Engineer: The target is the Na(+)/H(+) antiporter NhaA 2 from an unclassified Anaeromyxobacter, possibly just one domain of it.

Target sequence: MLYEYSDYECPFCARSHEANKPILASRPDVKVVRRHFPLDDTCNPKLTRPFHVGACDLARAAICAEAQGRFEQMDDALFRNQAQKAPVRELARRIGLDVPRFDACLSSPETEKRLADDIESAIQAGVRGTPSYVYGGKVYPGDLATLLGAKPAATSGG

Starting binder: GRKNVSEEEYEKIRKNLEEEFDKYSKRYLEAVDFDSEEEKEEVRKWLKKLKKIFVEAFMRKLLEQ

Here is the predicted structure of the unmutated complex.
């Protein structure tokens, strides 16, 4: 399993998101499990002061879009929203979510548990920042292209 | 059109990108809760590796345009 830990306010994560699209399109054998590691002291105990203010709420928005089967649409919208910072409720409306259900989900215990579990898994794996990839019990900084270029593929194109 | 990038412009773009990354890294190191100086040094090394990967990928894409 290949895990990617990301933060919706991290500019390197946004660049990796765009760079990964053609790579994943050309490599359907590669599956990336997305996990949240917001660099925001309101939910991430590795931060002692504000850094990416609001990143925890952006992660919650992605979790709640996933609950309605729209993770990929919200993921894309959130990374492309770094400059404009439209409210997440507006993004939810644009991608066709049930907005009252989305609003209730943002503060639910289930969302808080999922976010906390993602953050704890990052800390236990030794993730030091974002973007990070975890594969074979090792943590790699960078983007997917660099990771795949440095390692044999799990399957050959044969 | 593709941009023509002189060697001087290429190096200036690289230097500016590295400086922006260093500014980000300094802010990040000030925000992280370190248990020890050893942990802090490990995060510095991680940031340096990330910087190299990011800068090289950006500069490569610039030349492809």
């Amino acid at each position: 399993m290949l895990y990617e830990y990301s933060d919706y306010e991290c500019p390197f994560c946004a660049r990796s998101h765009e760079a990964n699209k053609p790579i994943l399109a050309s490599r359907p054998d590669v599956k990336v499990v997305r996990r949240h590691f917001p660099l925001d002291d309101t939910c991430n105990p590795k931060l002692t002061r504000p850094f990416h203010v609001g990143a925890c709420d952006l992660a919650r928005a992605a979790i709640c879009a996933e609950a309605q089967g729209r993770f990929e649409q919200m993921d894309d919208a959130l990374f492309r929203n770094q400059a404009q910072k439209a409210p997440v409720r507006e993004l939810a409306r644009r991608i066709g979510l049930d907005v009252p259900r989305f609003d209730a989900c943002l503060s639910s215990p289930e969302t808080e548990k999922r976010l906390a579990d993602d953050i704890e898994s990052a800390i236990q794996a030794g993730v030091r920042g974002t973007p990070s990839y975890v594969y074979g019990g090792k943590v790699y900084p960078g983007d997917l292209a660099t990771l795949l270029g440095a390692k044999p593929a799990a399957t050959s194109g044969g | 059109g593709r941009k023509n990038v002189s060697e001087e412009e290429y190096e200036k773009i690289r230097k500016n990108l590295e400086e922006e990354f260093d500014k980000y890294s300094k802010r990040y190191l000030e925000a992280v809760d370190f248990d020890s100086e050893e942990e802090k040094e490990e995060v510095r090394k991680w940031l340096k590796k990330l910087k190299k990967i990011f800068v090289e990928a950006f500069m490569r894409k610039l030349l492809e345009q």

Analyst: All structures and outcomes here are predictions, with no experiment behind them.

Engineer: What does L50A do in the binder's second helix?

Analyst: It scores below the starting design, which remains the incumbent. Leu50 lightly touches the target's Phe12, Thr130, Pro131, Pro141 and Gly142, while alanine only grazes Pro141. Leucine probably fills space that a methyl group leaves empty.

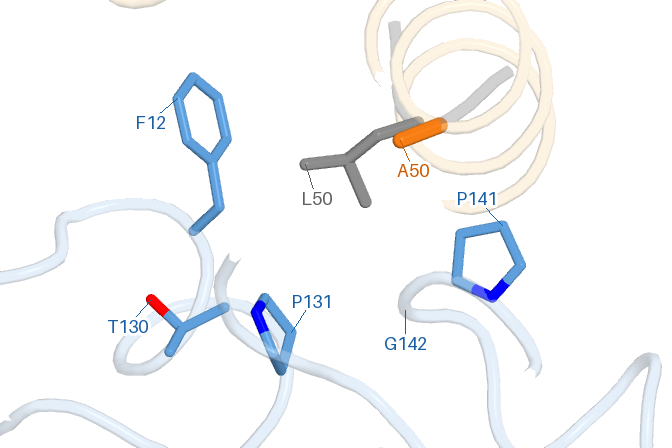
L50A near the target's Phe12, Thr130 and Pro141, with the old side chain gray, the new one orange and target residues blue. In every panel, a dashed line is a polar contact in that particular model; only those that persist from model to model count as bonds in the text.

Engineer: What about A31V with D33N, at the first helix's end and in the following loop?

Analyst: The variant scores level with the incumbent and is set aside. Both positions keep their backbone hydrogen bonds, 31 to the target's Thr48 and 33 to its Lys46. Valine also reaches the target's Leu47, with no evident benefit.

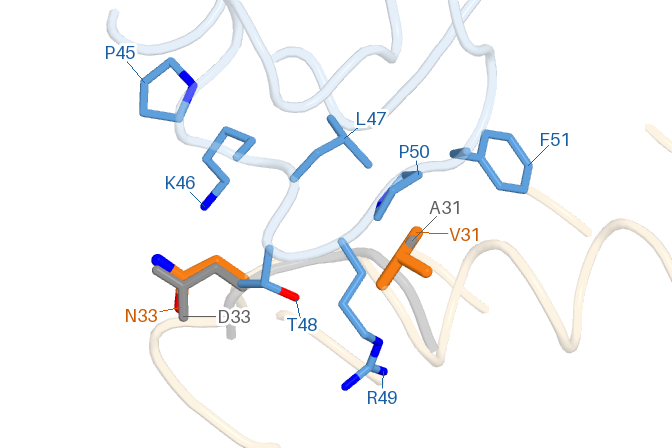
A31V and D33N beside the target's loop from Pro45 to Phe51.

Engineer: And A31S with I53K?

Analyst: The modelled interaction gets weaker. Ser31 keeps alanine's contacts, while position 53, in the second helix, trades nonpolar contact with the target's Pro141 for a salt bridge to its Asp143. That trade may be the cost, though neither mutation is isolated.

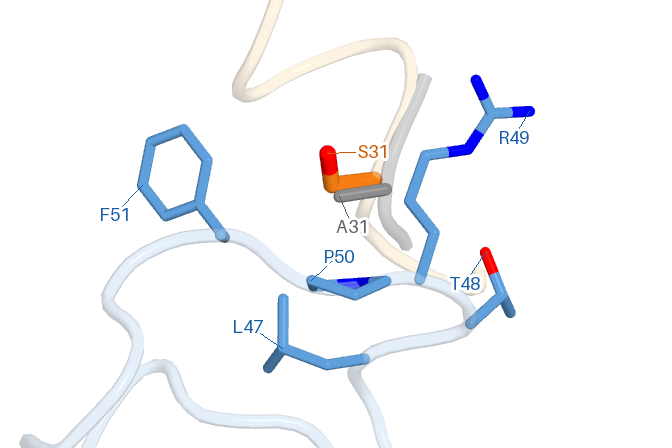
A31S beside the target's Thr48, Arg49 and Phe51.

Engineer: How does I53N fare alone?

Analyst: It scores below the incumbent. Asparagine gives up the target's Pro141 and only brushes Asp143. A hydrophobic side chain seems better suited to the proline ring.

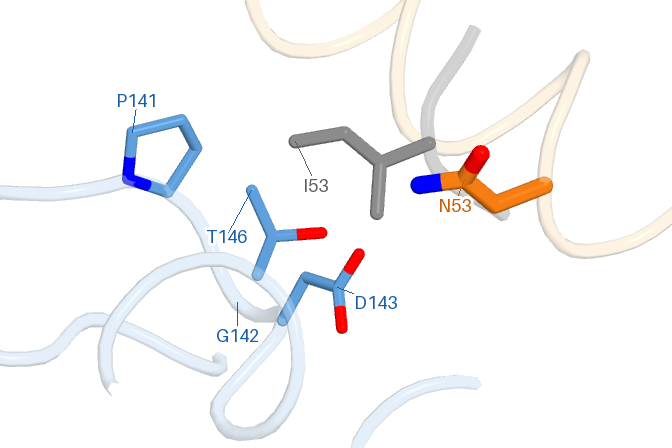
I53N near the target's Pro141 and Asp143.

Engineer: What happens with E39L and L50F, both in the second helix?

Analyst: The modelled interaction weakens. Leu39 cannot make glutamate's salt bridge to the target's Lys46, and Phe50 leans on the target's Phe12. The binder shifts: its Asp33 takes up a salt bridge to Lys46, and its Val32 and Phe34 replace Val43 against the target's Arg128. Either mutation could be responsible.

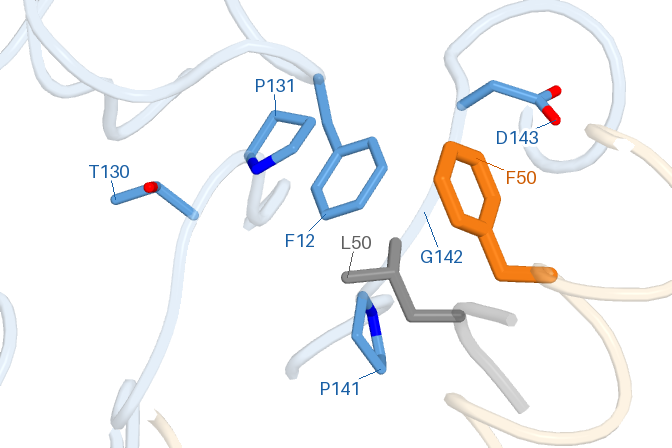
L50F near the target's Phe12, Pro131 and Pro141.

Engineer: Further along that helix, what about F58H?

Analyst: The score is essentially unchanged, so the incumbent stays. Phe58 only skims the target's Arg15, and histidine has no lasting contact, while the binder's Phe54 picks up the target's Gly142. Position 58 appears peripheral in this design.

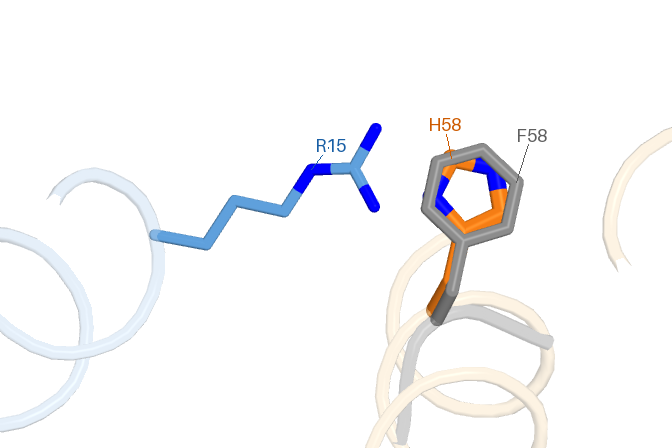
F58H beside the target's Arg15.

Engineer: What does Y24E do in the first helix?

Analyst: It scores far below the incumbent. Tyr24 nestles among the target's Pro11, Phe12, Phe51 and His52. Glutamate keeps both phenylalanines and hydrogen bonds to His52, but loses Pro11. Losing the ring probably costs more here than the new polar contacts repay, including a salt bridge from the binder's Glu20 to the target's Arg15.

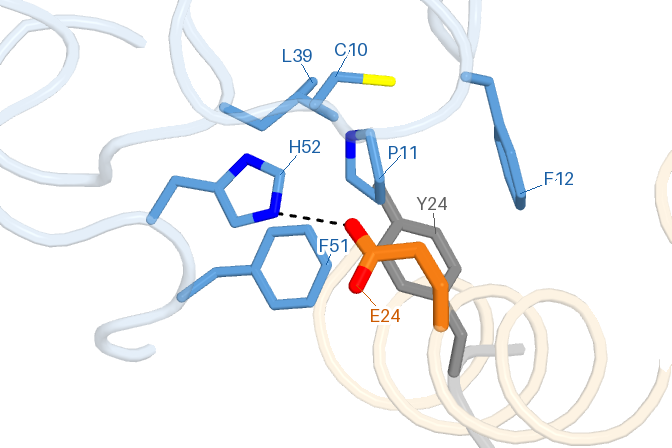
Y24E among the target's Pro11, Phe12, Phe51 and His52.

Engineer: And Y24W together with F21K?

Analyst: The variant falls far below the incumbent. It cannot be placed reliably on the target, so its contacts are unknown. The binder's Phe21 and Tyr24 both lie against the target's Phe12, and adding charge and bulk there may disrupt the fit.

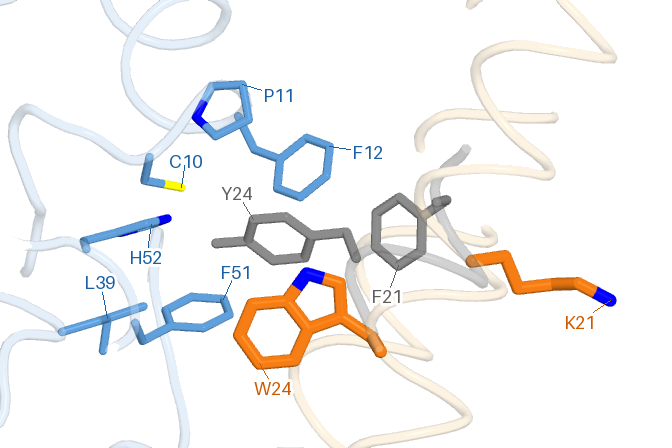
Y24W and F21K near the target's Phe12 and Phe51, with the variant laid onto the earlier design's pose.

Engineer: One helical turn along, how does Y28G do?

Analyst: The modelled interaction gets much weaker. Tyr28 rests on the target's Leu39 and Phe51 and hydrogen bonds to its Arg128 backbone. Glycine retains only a faint touch of Phe51, probably leaving a gap, and may also loosen the helix.

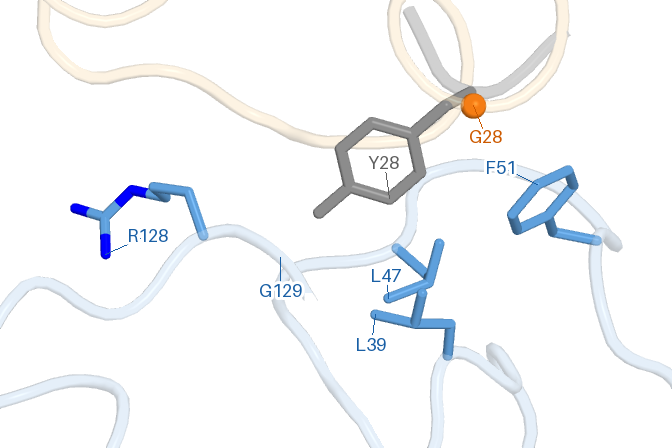
Y28G near the target's Leu39, Phe51 and Arg128.

Engineer: What about E30Y with I53A?

Analyst: That pair scores below the incumbent. Tyr30, in the first helix, gains packing and a backbone hydrogen bond with the target's Arg49. Ala53 loses the target altogether, and the binder's Trp46 leaves the target's Thr130. This fits a need for hydrophobic bulk at 53, though the mutations' effects cannot be separated.

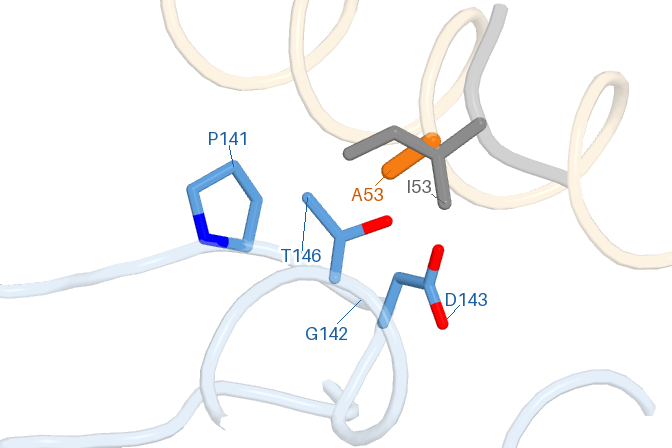
I53A near the target's Pro141 and Asp143.

Engineer: What comes of V43W in the second helix?

Analyst: It scores above the incumbent and replaces it. Valine contacts the target's Arg128, whereas tryptophan reaches both Arg128 and Lys46, and a broad aromatic ring suits those long, positively charged side chains. The binder's Tyr28 also settles against Arg128, although its Ala31 loses the target's Phe51 and a hydrogen bond to Thr48.

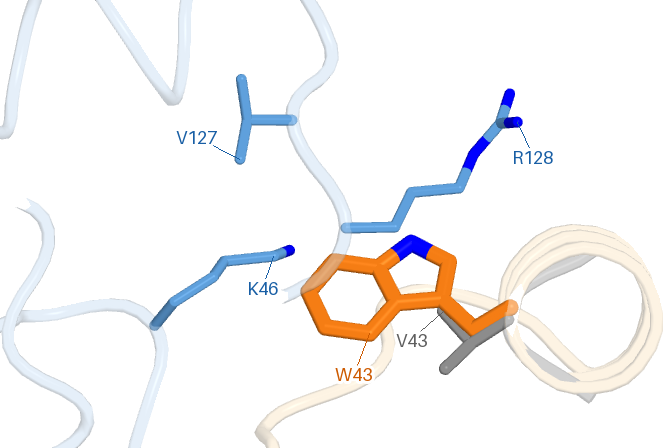
V43W beside the target's Lys46 and Arg128.

Engineer: On that background, what about Y24E with K61Y?

Analyst: The modelled interaction gets stronger, making this the incumbent. Late in the second helix, Lys61 has no stable contact, but tyrosine lies across the target's helical Glu18, Ala19 and Pro22. Glu24 keeps the target's Phe12 and a hydrogen bond to His52, while losing Pro11 and Phe51. The binder's Leu17 and Glu20 also reach Phe12.

Y24E alone scores far below the starting design, so Tyr61 may be compensating. However, K61Y is not isolated, and Trp43 is now present too.

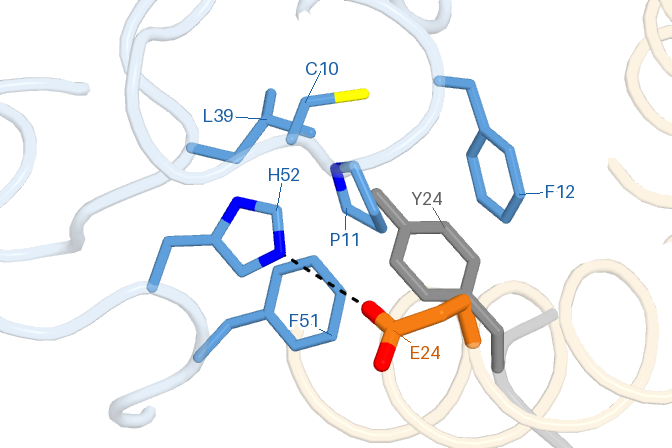
Y24E near the target's Pro11, Phe12, Phe51 and His52.

Engineer: How do D33G and W43V fare together?

Analyst: They score below the incumbent. Gly33 exchanges contact with the target's Thr48 for a backbone hydrogen bond to Lys46. Val43 keeps the target's Arg128 but cannot reach Lys46. That agrees with tryptophan's earlier benefit, though a more flexible loop could contribute.

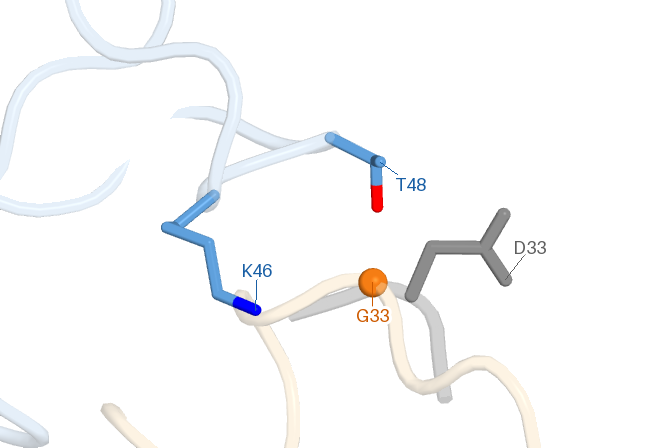
D33G beside the target's Lys46 and Thr48.

Engineer: And E30S with A31W?

Analyst: The modelled interaction becomes far weaker. Position 30 only grazes the target's Arg49 either way. Trp31 contacts the target's Arg49 and Phe51 but loses alanine's backbone hydrogen bond to Thr48. The large ring plausibly pushes the backbones apart, although Ser30 may share the cost.

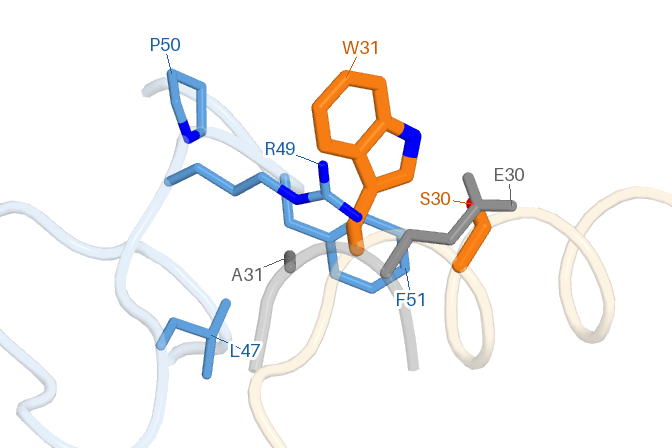
A31W and E30S near the target's Leu47, Arg49 and Phe51.

Engineer: What about R2K, at the binder's amino terminus?

Analyst: It scores about the same, and the incumbent stands. Neither side chain makes lasting contact with the target, and the charge is conserved.

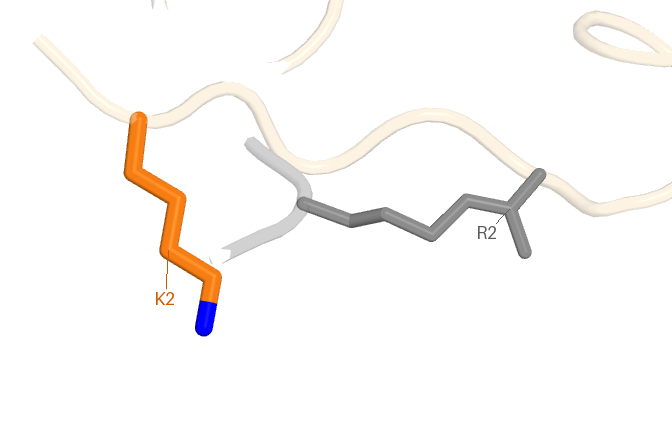
R2K, with the old binder laid onto the new pose and no target residue close enough to draw.

Engineer: What do E20Y and W46H do, one in each helix?

Analyst: They put the variant far below the incumbent. Tyr20 touches the target's Pro11, giving up glutamate's contact with Phe12 and salt bridge to Arg15. The smaller, more polar His46 keeps the target's Pro141 but loses Arg128 and Gly129. The binder also shifts, so either mutation may matter.

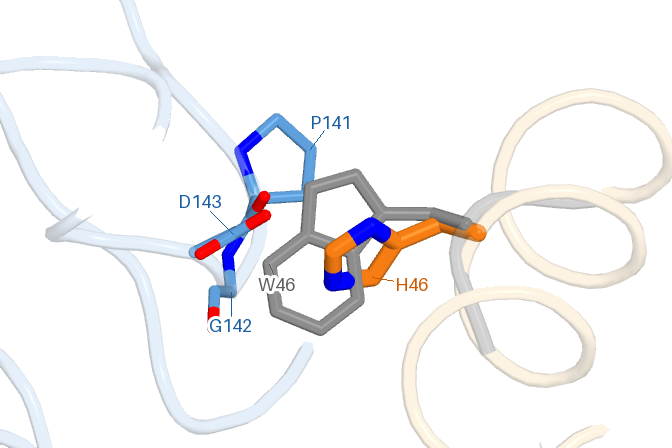
W46H near the target's Pro141, Gly142 and Asp143, with the old binder laid onto the new pose.

Engineer: And W46F with A57G, both in the second helix?

Analyst: This variant scores above the incumbent and takes over. Phe46 keeps tryptophan's contacts with the target's Arg128, Gly129 and Pro141 and adds Val127 and Val139. Gly57 largely withdraws from the target's Asp143. The binder's Glu42 gains a salt bridge to Arg128, and its Leu50 and Ile53 reach the target's Thr130 and Thr146, respectively. A compact nonpolar ring may seat the helix better, but so might removing alanine's methyl group.

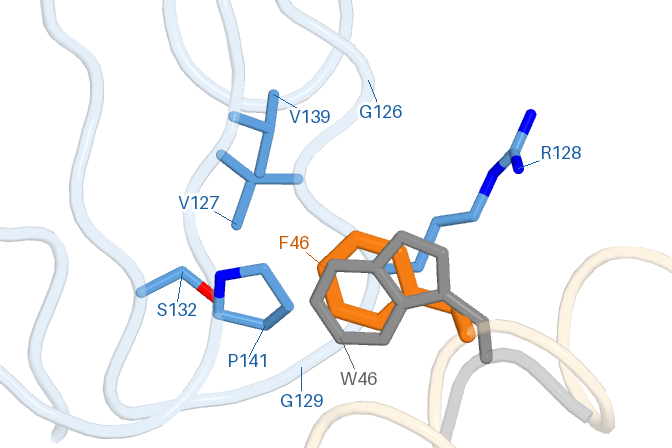
W46F among the target's Val127, Arg128, Val139 and Pro141.

Engineer: What about Y28L with F54I?

Analyst: The modelled interaction holds steady, and the pair is not kept. Leu28 retains the target's Leu39 and Phe51 but loses Arg128, including the hydrogen bond. Ile54 retains the target's Phe12 and Gly142, trading Arg15 for Pro131 and Asp143. Hydrophobic packing may suffice at both positions, or a gain may mask a loss.

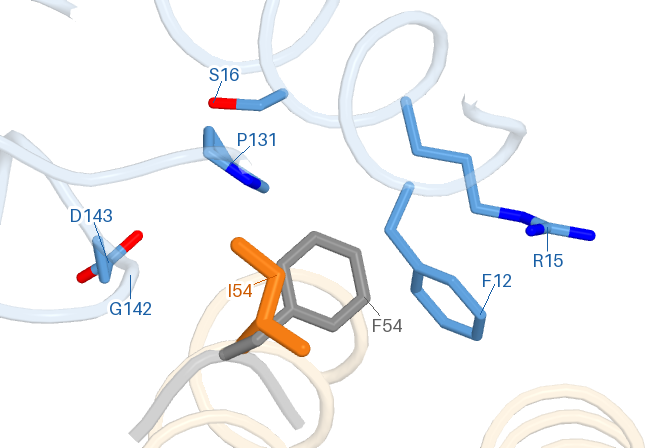
F54I near the target's Phe12, Arg15, Pro131 and Gly142.

Engineer: Which design is best overall?

Analyst: The one carrying Y24E, V43W, W46F, A57G and K61Y. It scores far above the start, with a confidently predicted interface.

Its sequence is: GRKNVSEEEYEKIRKNLEEEFDKESKRYLEAVDFDSEEEKEEWRKFLKKLKKIFVEGFMRYLLEQ

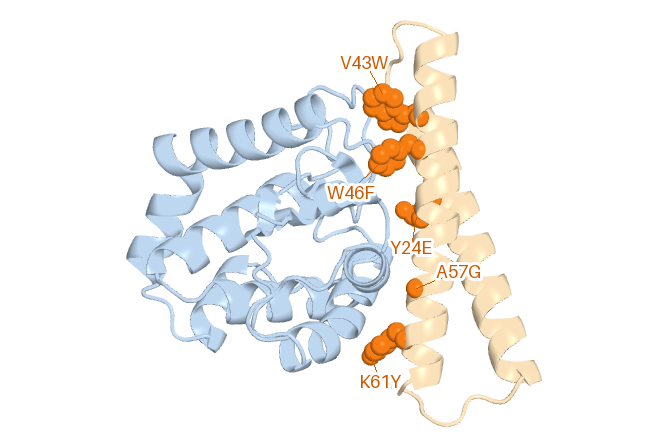
The final complex, with the target pale blue, the binder pale orange and side chains that differ from the start as orange spheres.

Engineer: So what does this target want from a binder?

Analyst: The predictions favor broad hydrophobic coverage from both helices. In the first, Leu17 and Phe21 cover the target's Phe12, and position 28 needs a sizeable side chain against its Leu39 and Phe51. A small residue at 31 appears to preserve backbone pairing with the target's Thr48.

In the second helix, they favor tryptophan at 43 against the target's Lys46 and Arg128, and leucine at 50 and isoleucine at 53 around its Pro141. Phe46 near the target's Val127 and Val139, and Tyr61 over its Ala19 and Pro22, also look favorable, though each comes with another mutation. The binder's Glu20, Glu39 and Glu42 complement the target's Arg15, Lys46 and Arg128, respectively.

The predictions argue against glycine at 28, alanine at 50 and polar or small residues at 53, and less directly against tryptophan at 31 and histidine at 46. Position 24 depends on context: glutamate is costly alone, and is accommodated in the designs carrying Trp43 and Tyr61.